The binder in this case, a nanobody, covers a largely helical surface of a DUF1311 domain-containing protein from Pseudoduganella. The surface is rich in acidic side chains, with a few arginines, glycines and nonpolar groups among them. Every structure and outcome here comes from computation, with nothing measured.

Target sequence: MRMNAVSILLCTFHLSGLCSSAHLPRDVSAYVENAEACEHFGGEYDSELPFDQKREIENGIRKYCSAANRQLSMLRKKYRRDPAMLAVINRHANEAVTDYR

Starting nanobody: QVQLQESGGGLVQAGGSLRLSCAASGSISRILRMGWYRQAPGKLRELVAAITSRGRTRYADSVKGRFTISRDNAKNTVYLQMNSLKAEDTAVYYCNAKTISGSRGEDYWGQGTQVTVSS

Predicted complex (target, then binder):
Amino acid sequence: MRMNAVSILLCTFHLSGLCSSAHLPRDVSAYVENAEACEHFGGEYDSELPFDQKREIENGIRKYCSAANRQLSMLRKKYRRDPAMLAVINRHANEAVTDYR
Amino acid sequence: QVQLQESGGGLVQAGGSLRLSCAASGSISRILRMGWYRQAPGKLRELVAAITSRGRTRYADSVKGRFTISRDNAKNTVYLQMNSLKAEDTAVYYCNAKTISGSRGEDYWGQGTQVTVSS
Repeated sequence: MRMNAVSILLCTFHLSGLCSSAHLPRDVSAYVENAEACEHFGGEYDSELPFDQKREIENGIRKYCSAANRQLSMLRKKYRRDPAMLAVINRHANEAVTDYR
Repeated sequence: QVQLQESGGGLVQAGGSLRLSCAASGSISRILRMGWYRQAPGKLRELVAAITSRGRTRYADSVKGRFTISRDNAKNTVYLQMNSLKAEDTAVYYCNAKTISGSRGEDYWGQGTQVTVSS
């Protein structure tokens, strides 16, 4: 079901709950998926895991946090005059995304 | 470097409540997730609850509905409210913080605080 732009912007909040990516422009939803994957892999890291598992987790961090970081820069520029969309974009930015190097 | 200081453990009757606190200091701007793990004698350490810097929470099934994790961003402190405590909740509770630097993960642990639930 497709919602109009106002509905998309407003229905983000069920809500403990945050915006469902199903309501978003495709470029924003792709970013949200990468940012959520970044958060997931960062949270899965554990220094006591076997070396190969730590390497897999860090490969996930590299892949998803770097992708989300690039997307964040582009989306902030594209949606610069859309405060509701910027709120969605920024709400999904964690420290690993914003400070990726 | 992140330092974690737990407090709030102790002895409590079954059915009672405790609130654990974990204050973080040091290089705290890069903390992605904080949480609580517990380890009872003879058992493996297990995740109890975690909260991300964005506020997403996760709980072990055994504590859902009884325990609540929260954070105070101004104090860089996470709390674990433990209600309806049971004997099987007896364990040492450890605070954990996870940070990311580039693609590298790191984690840090507190010293642990004992929770003992008597019948």

Residues are numbered sequentially along each chain, without an antibody numbering scheme. Each round mutates the template, meaning the best design so far, in one of its three binding loops or several (CDR1, CDR2 and CDR3).

## Round 1: Arg56Gly + Ser103Met

The binder's Arg56, in CDR2, forms salt bridges with target Glu36 and Glu39, while Ser103, in CDR3, hydrogen-bonds to target Arg62. Next to the template, the double variant is predicted to bind worse and is set aside. Gly56 makes no lasting contact, and Met103 lies against target Arg62 and Tyr100 without the hydrogen bond. The lost polar contacts probably matter, though neither mutation can be blamed alone.

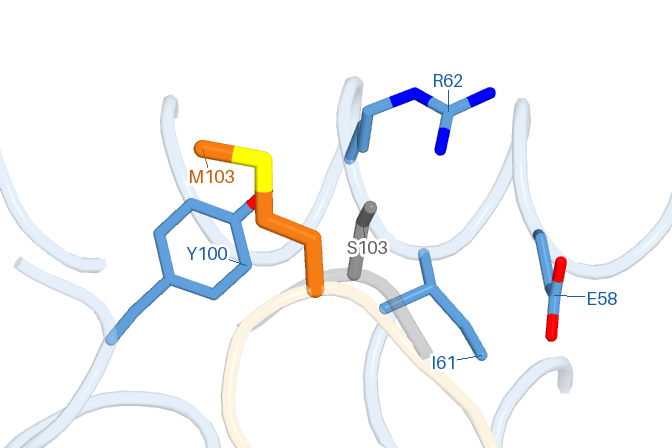
Ser103Met near target Glu58, Ile61, Arg62 and Tyr100, with the old side chain gray, the new one orange and target residues blue. Only one of the repeated predictions is pictured each time, with dashes for its possible hydrogen bonds; the description keeps to bonds found in a majority of the models.

## Round 2: Thr52His

Thr52, in CDR2, rests against target Glu39 and hydrogen-bonds to it. The mutation is classed as affinity-reducing in the prediction, so threonine stays. His52 keeps the contact but loses the bond. Binder Ser53 and Arg54 gain hydrogen bonds to Glu39, while Arg54 loses one to the backbone of target Arg91. The larger ring seems to shift the loop unfavorably.

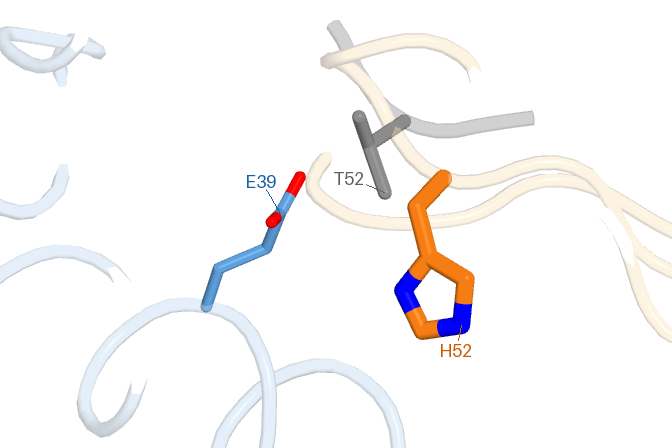
Thr52His beside target Glu39.

## Round 3: Asp107Asn

Asp107, in CDR3, hydrogen-bonds to the side chain and backbone of target Ser47, close to the like charge of target Asp46. Predicted affinity following Asp107Asn turns out far lower, and the template stands. The variant cannot be placed reliably on the target. Asparagine removes the apparent repulsion, but the carboxylate's strength as a hydrogen-bond acceptor may count for more.

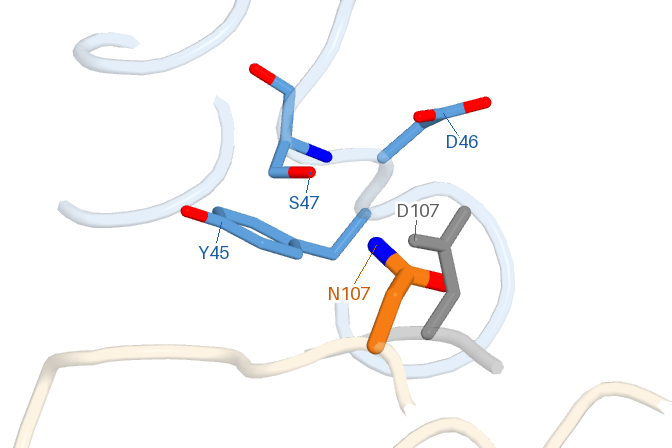
Asp107Asn with target Tyr45, Asp46 and Ser47.

## Round 4: Arg58Leu

Arg58, in CDR2, forms a salt bridge with target Glu44. The model suggests that Arg58Leu leaves affinity higher than before, and the variant becomes the template. Leu58 has no persistent target contact, so the contacts do not explain the gain. Possibly the bridge barely repaid the cost of stripping water from two charges.

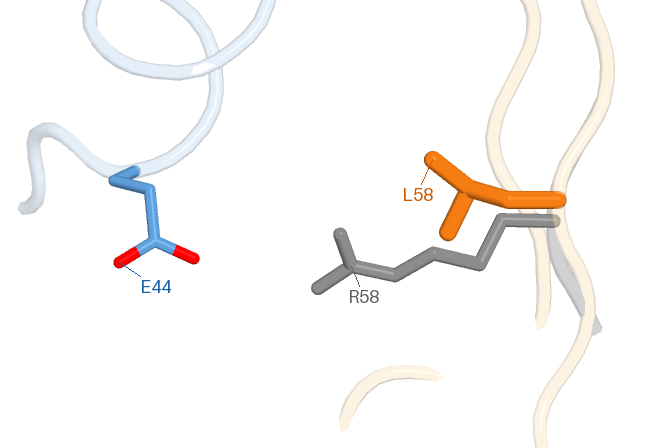
Arg58Leu near target Glu44.

## Round 5: Ser53Val

Ser53, in CDR2, only grazes target Asn94 and Glu95 in this template. By comparison, the Ser53Val variant is expected to bind worse, and serine remains. Val53 brushes target Glu39, and despite some gains elsewhere, binder Arg56 loses its salt bridge to that glutamate and Arg54 its contact with Asn94. A branched, nonpolar group may unsettle this polar loop.

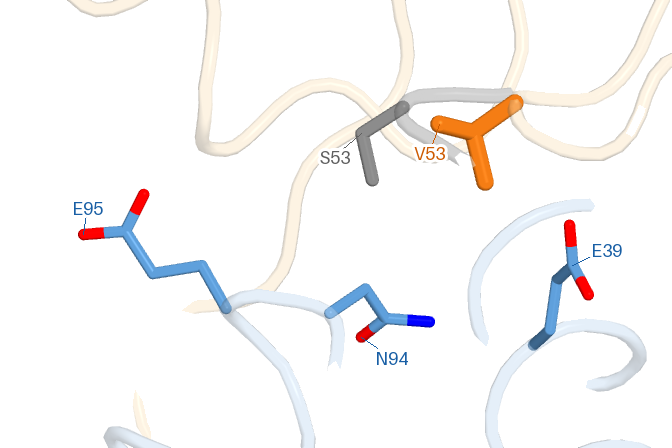
Ser53Val among target Glu39, Asn94 and Glu95.

## Round 6: Arg104Glu

Arg104, in CDR3, makes only slight contact with target Glu58. The prediction marks Arg104Glu as strongly affinity-reducing, and it is dropped. Glu104 touches Glu58 just as lightly, and binder Arg54 loses contact with target Asn94. The likely cause is electrostatic, since a negative charge facing an acidic surface can be costly without close contact.

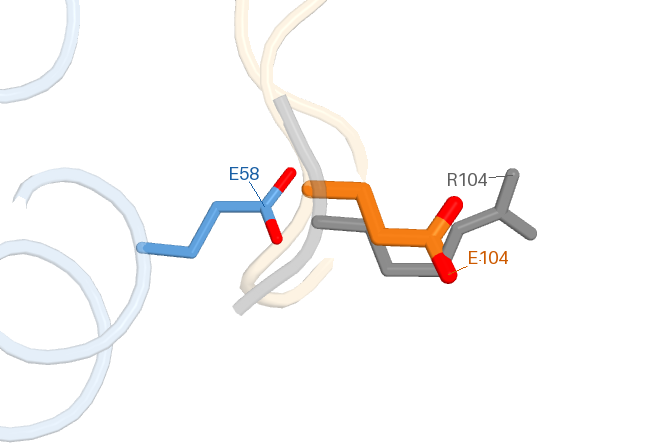
Arg104Glu near target Glu58.

## Round 7: Ser103Ile

Ser103 sits against target Arg62 and hydrogen-bonds to it. Computed affinity following Ser103Ile turns out far lower, leaving the template unchanged. Ile103 touches target Ile61, Arg62 and Tyr100 but cannot make that bond, and the backbone of binder Gly105 switches its hydrogen bond from target Glu58 to Tyr45. Together with the methionine variant, this suggests that added nonpolar contact is a poor substitute for a small hydroxyl here.

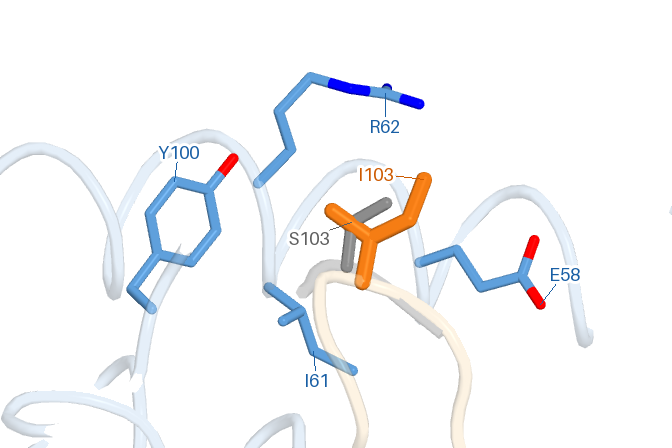
Ser103Ile with target Glu58, Ile61, Arg62 and Tyr100.

## Round 8: Gly105Lys

Gly105, in CDR3, hydrogen-bonds through its backbone to target Glu58. The model puts the affinity of Gly105Lys far lower than before, so glycine is retained. Lys105 gains a salt bridge with Glu58 and contacts with target Tyr45 and Ile61, but the backbone bond disappears and binder Ser103 no longer leans on target Arg62. Glycine probably allows a close approach that a long side chain obstructs.

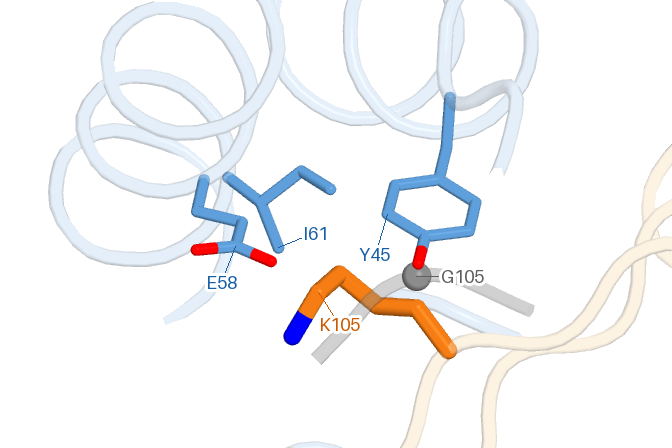
Gly105Lys among target Tyr45, Glu58 and Ile61.

## Round 9: Asp107Thr

The binder's Asp107 holds target Ser47 by both side chain and backbone. Next to the template, the Asp107Thr variant is predicted to bind far worse and is discarded. As with asparagine, no dependable binding arrangement emerges. Two neutral polar replacements now point to the carboxylate itself as the likely anchor.

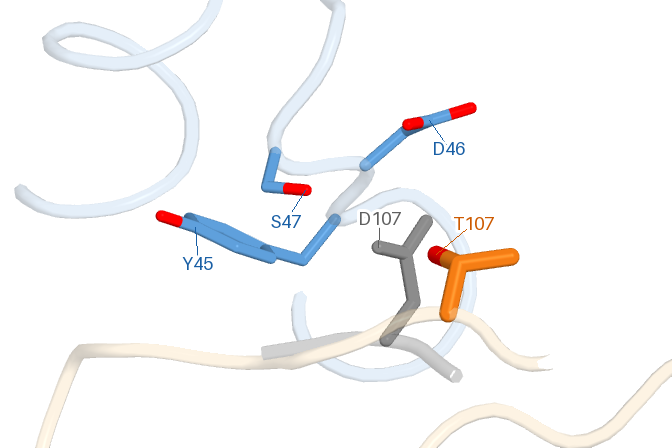
Asp107Thr with target Tyr45, Asp46 and Ser47.

## Round 10: Ile100Val

The binder's Ile100, in CDR3, nestles against target Gly42, Ile61 and Ala96. The mutation is predicted to be affinity-enhancing and joins the template. Val100 keeps the contacts with Ile61 and Ala96 but gives up the one with Gly42. Being one carbon shorter, it may fit this nonpolar patch with less crowding.

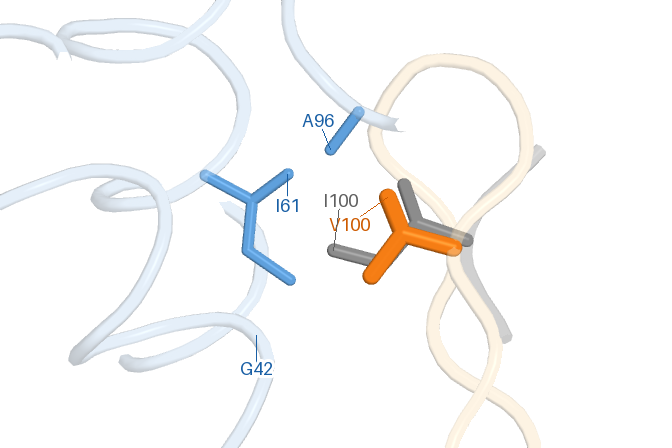
Ile100Val against target Gly42, Ile61 and Ala96.

## Round 11: Met34Val

Met34, in CDR1, has no regular contact with the target. Modelled affinity following Met34Val turns out essentially unchanged, and methionine stays. Val34 makes no such contact either, consistent with a position outside the interface.

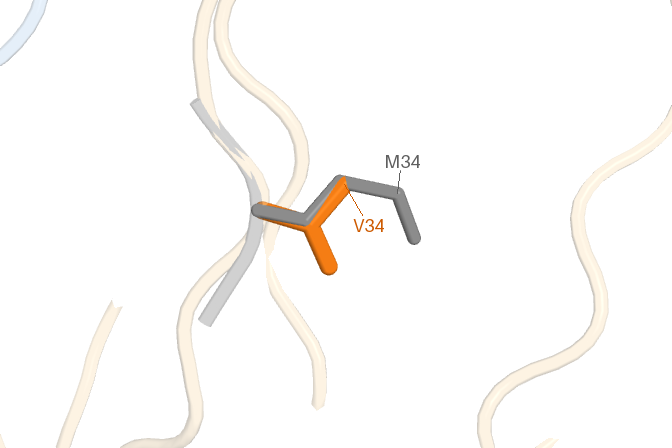
Met34Val, with no target residue close enough to be drawn.

## Round 12: Leu32Phe

Leu32, in CDR1, lies against target Glu39, Gly42 and Asn94. The model suggests that Leu32Phe leaves affinity about where it was, so the template keeps leucine. Phe32 covers target Gly42, Gly43 and Ala96, and binder Arg30 gains contact with target Asp99. One set of contacts appears to replace another of similar worth.

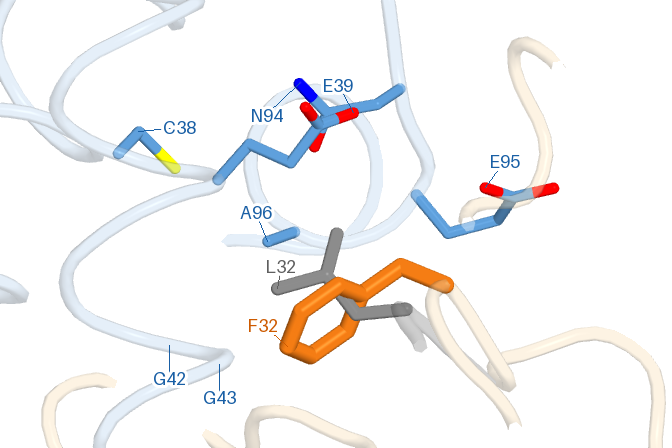
Leu32Phe near target Glu39, Gly42, Gly43, Asn94 and Ala96.

## Round 13: Arg30Ser + Gly102Ala

Arg30, in CDR1, is near the like charge of target Arg101, while Gly102, in CDR3, skims target Ile61, Tyr100 and Arg101. The double variant is expected to bind far worse than the template and goes no further. Ser30 just reaches target Glu95, and Ala102 just reaches Arg101. Losing a positive charge or stiffening CDR3 could be responsible, but the two effects cannot be separated.

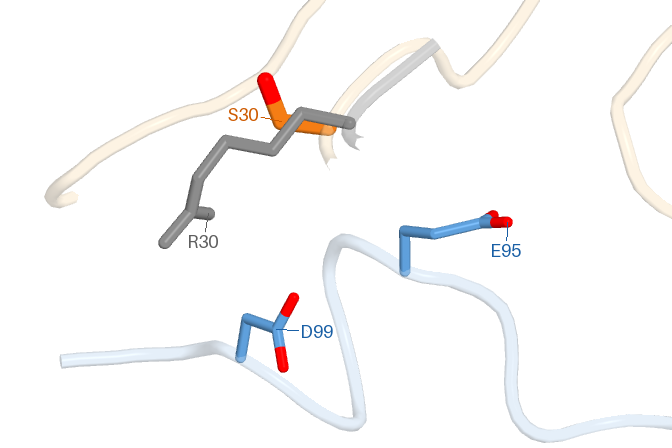
Arg30Ser near target Glu95 and Asp99.

## Round 14: Ile31Asn

Ile31, in CDR1, has only marginal contact with target Glu95. The computed verdict on Ile31Asn is strongly affinity-reducing, and isoleucine remains. Asn31 is equally peripheral, while binder Ser53 loses a hydrogen bond to Glu95 and Leu32 gains contact with target Ala96. These shifts hardly explain so large an effect. Isoleucine may help support the loop's shape.

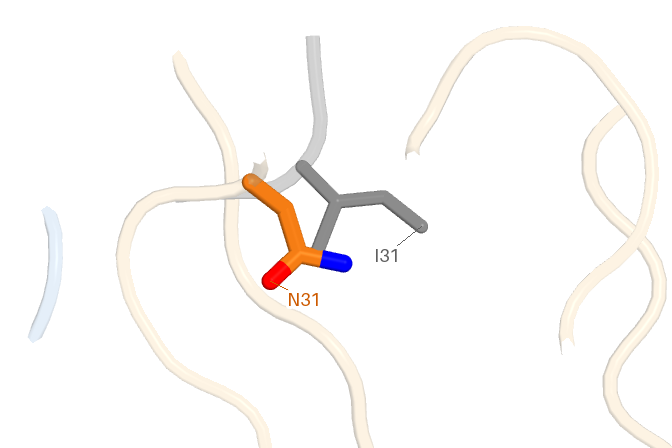
Ile31Asn, with no target residue near enough to be drawn.

## Round 15: Arg54Met + Gly105Pro

Arg54, in CDR2, forms a salt bridge with target Glu39, hydrogen-bonds to His92, and rests on His92 and Asn94. Gly105 makes its backbone bond to target Glu58. Predicted affinity following the pair turns out lower, and neither mutation is kept. Met54 retains only the Asn94 contact. Pro105 touches target Tyr45, Glu58 and Ile61 but has no backbone NH to donate, and as with lysine there, binder Ser103 loses its packing against target Arg62. Either mutation could account for the decline.

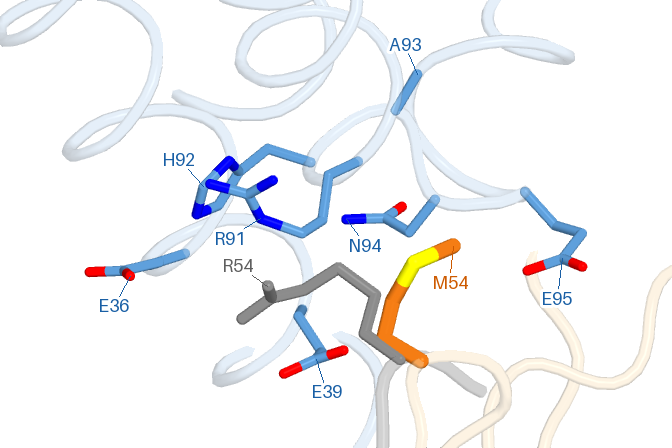
Arg54Met near target Glu36, Glu39, Arg91, His92 and Asn94.

## Round 16: Lys98Arg + Thr99Arg

In CDR3, Lys98 lies on target Gly43 and hydrogen-bonds to the backbone of Tyr45, while Thr99 has no lasting target contact. The model suggests that the pair leaves affinity higher than before, and both enter the template. Arg98 hydrogen-bonds to the backbones of Gly43 and Tyr45, lies against both, and forms a salt bridge with target Asp46. Arg99 makes no steady contact.

Elsewhere, binder Arg30 settles onto target Glu95 and Ala96, while Arg33, Ser53 and Arg54 each lose a polar interaction. The several hydrogen-bond donors of Arg98 offer a plausible explanation, but the added charge of Arg99 may also help, and neither mutation is tested alone.

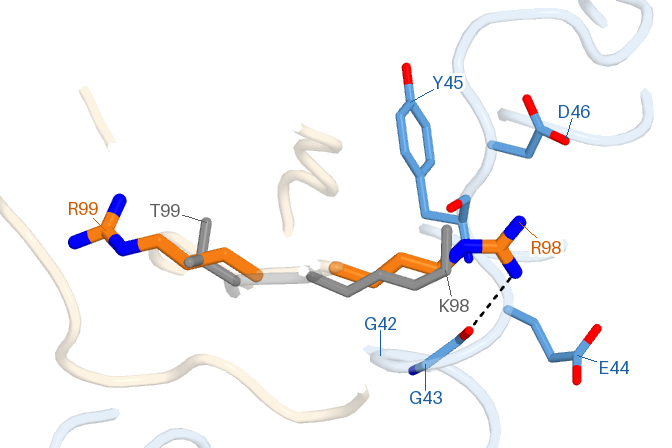
Lys98Arg + Thr99Arg beside target Gly42, Gly43, Glu44, Tyr45 and Asp46.

## Round 17: Ile28Asp

Ile28, in CDR1, lightly brushes target Glu95. Next to the template, the Ile28Asp variant is predicted to bind far worse and is not adopted. Asp28 has no stable target contact. Binder Arg30 loses touch with target Ala96, although Arg54 regains its salt bridge to Glu39. Repulsion from the acidic surface or a disturbed CDR1 may be the cause.

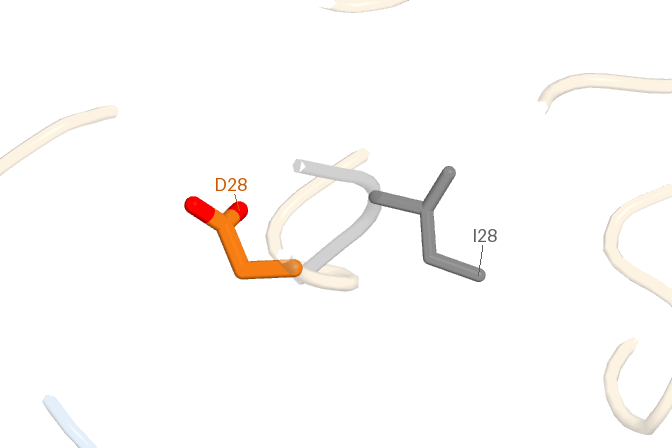
Ile28Asp, with the old binder laid onto the new pose and no target residue close enough to be drawn.

## What the target asks of a binder

The best design carries Arg58Leu + Lys98Arg + Thr99Arg + Ile100Val. It is predicted to bind far better than the starting nanobody, and its interface is modelled with confidence.

Final nanobody: QVQLQESGGGLVQAGGSLRLSCAASGSISRILRMGWYRQAPGKLRELVAAITSRGRTLYADSVKGRFTISRDNAKNTVYLQMNSLKAEDTAVYYCNARRVSGSRGEDYWGQGTQVTVSS

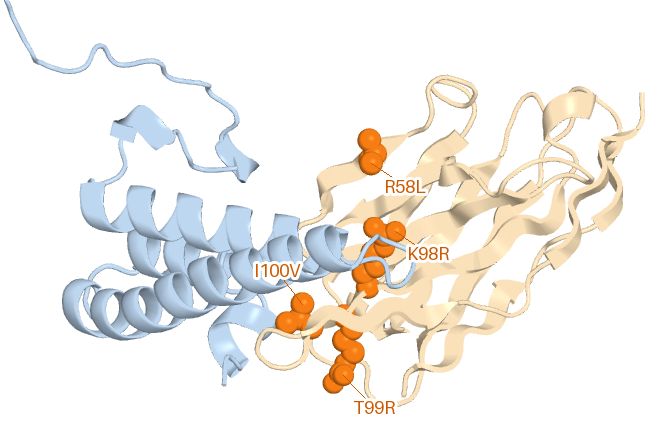
The whole final complex, with the target pale blue, the binder pale orange and the side chains that differ from the start as orange spheres.

In CDR3, the predictions favor aspartate at 107 to hold target Ser47, glycine at 105 for the backbone bond to Glu58, and a small serine at 103 beside Arg62. Valine is preferred to isoleucine at 100, against target Ile61 and Ala96. Arginines at 98 and 99 are favored as a pair, with Arg98 engaging target Gly43, Tyr45 and Asp46.

In CDR2, small hydroxyl side chains at 52 and 53 suit target Glu39, and Arg54 and Arg56 pair with target Glu36 in the final model. In CDR1, Arg30 meets target Asp99, Arg33 meets Glu44, and position 32 accepts leucine or phenylalanine. The evidence for these four arginines rests on contacts and, except for Arg33, on double mutations.

The predictions argue against acids at binder positions 28 and 104, asparagine at 31, neutral replacements for Asp107, and extra bulk at 52, 53, 103 or 105. They generally favor positive charge toward this acidic surface, yet leucine outdoes a salt-bridging arginine at 58. Above all, they disfavor new contacts that come at the expense of the close hydrogen bonds made by CDR3.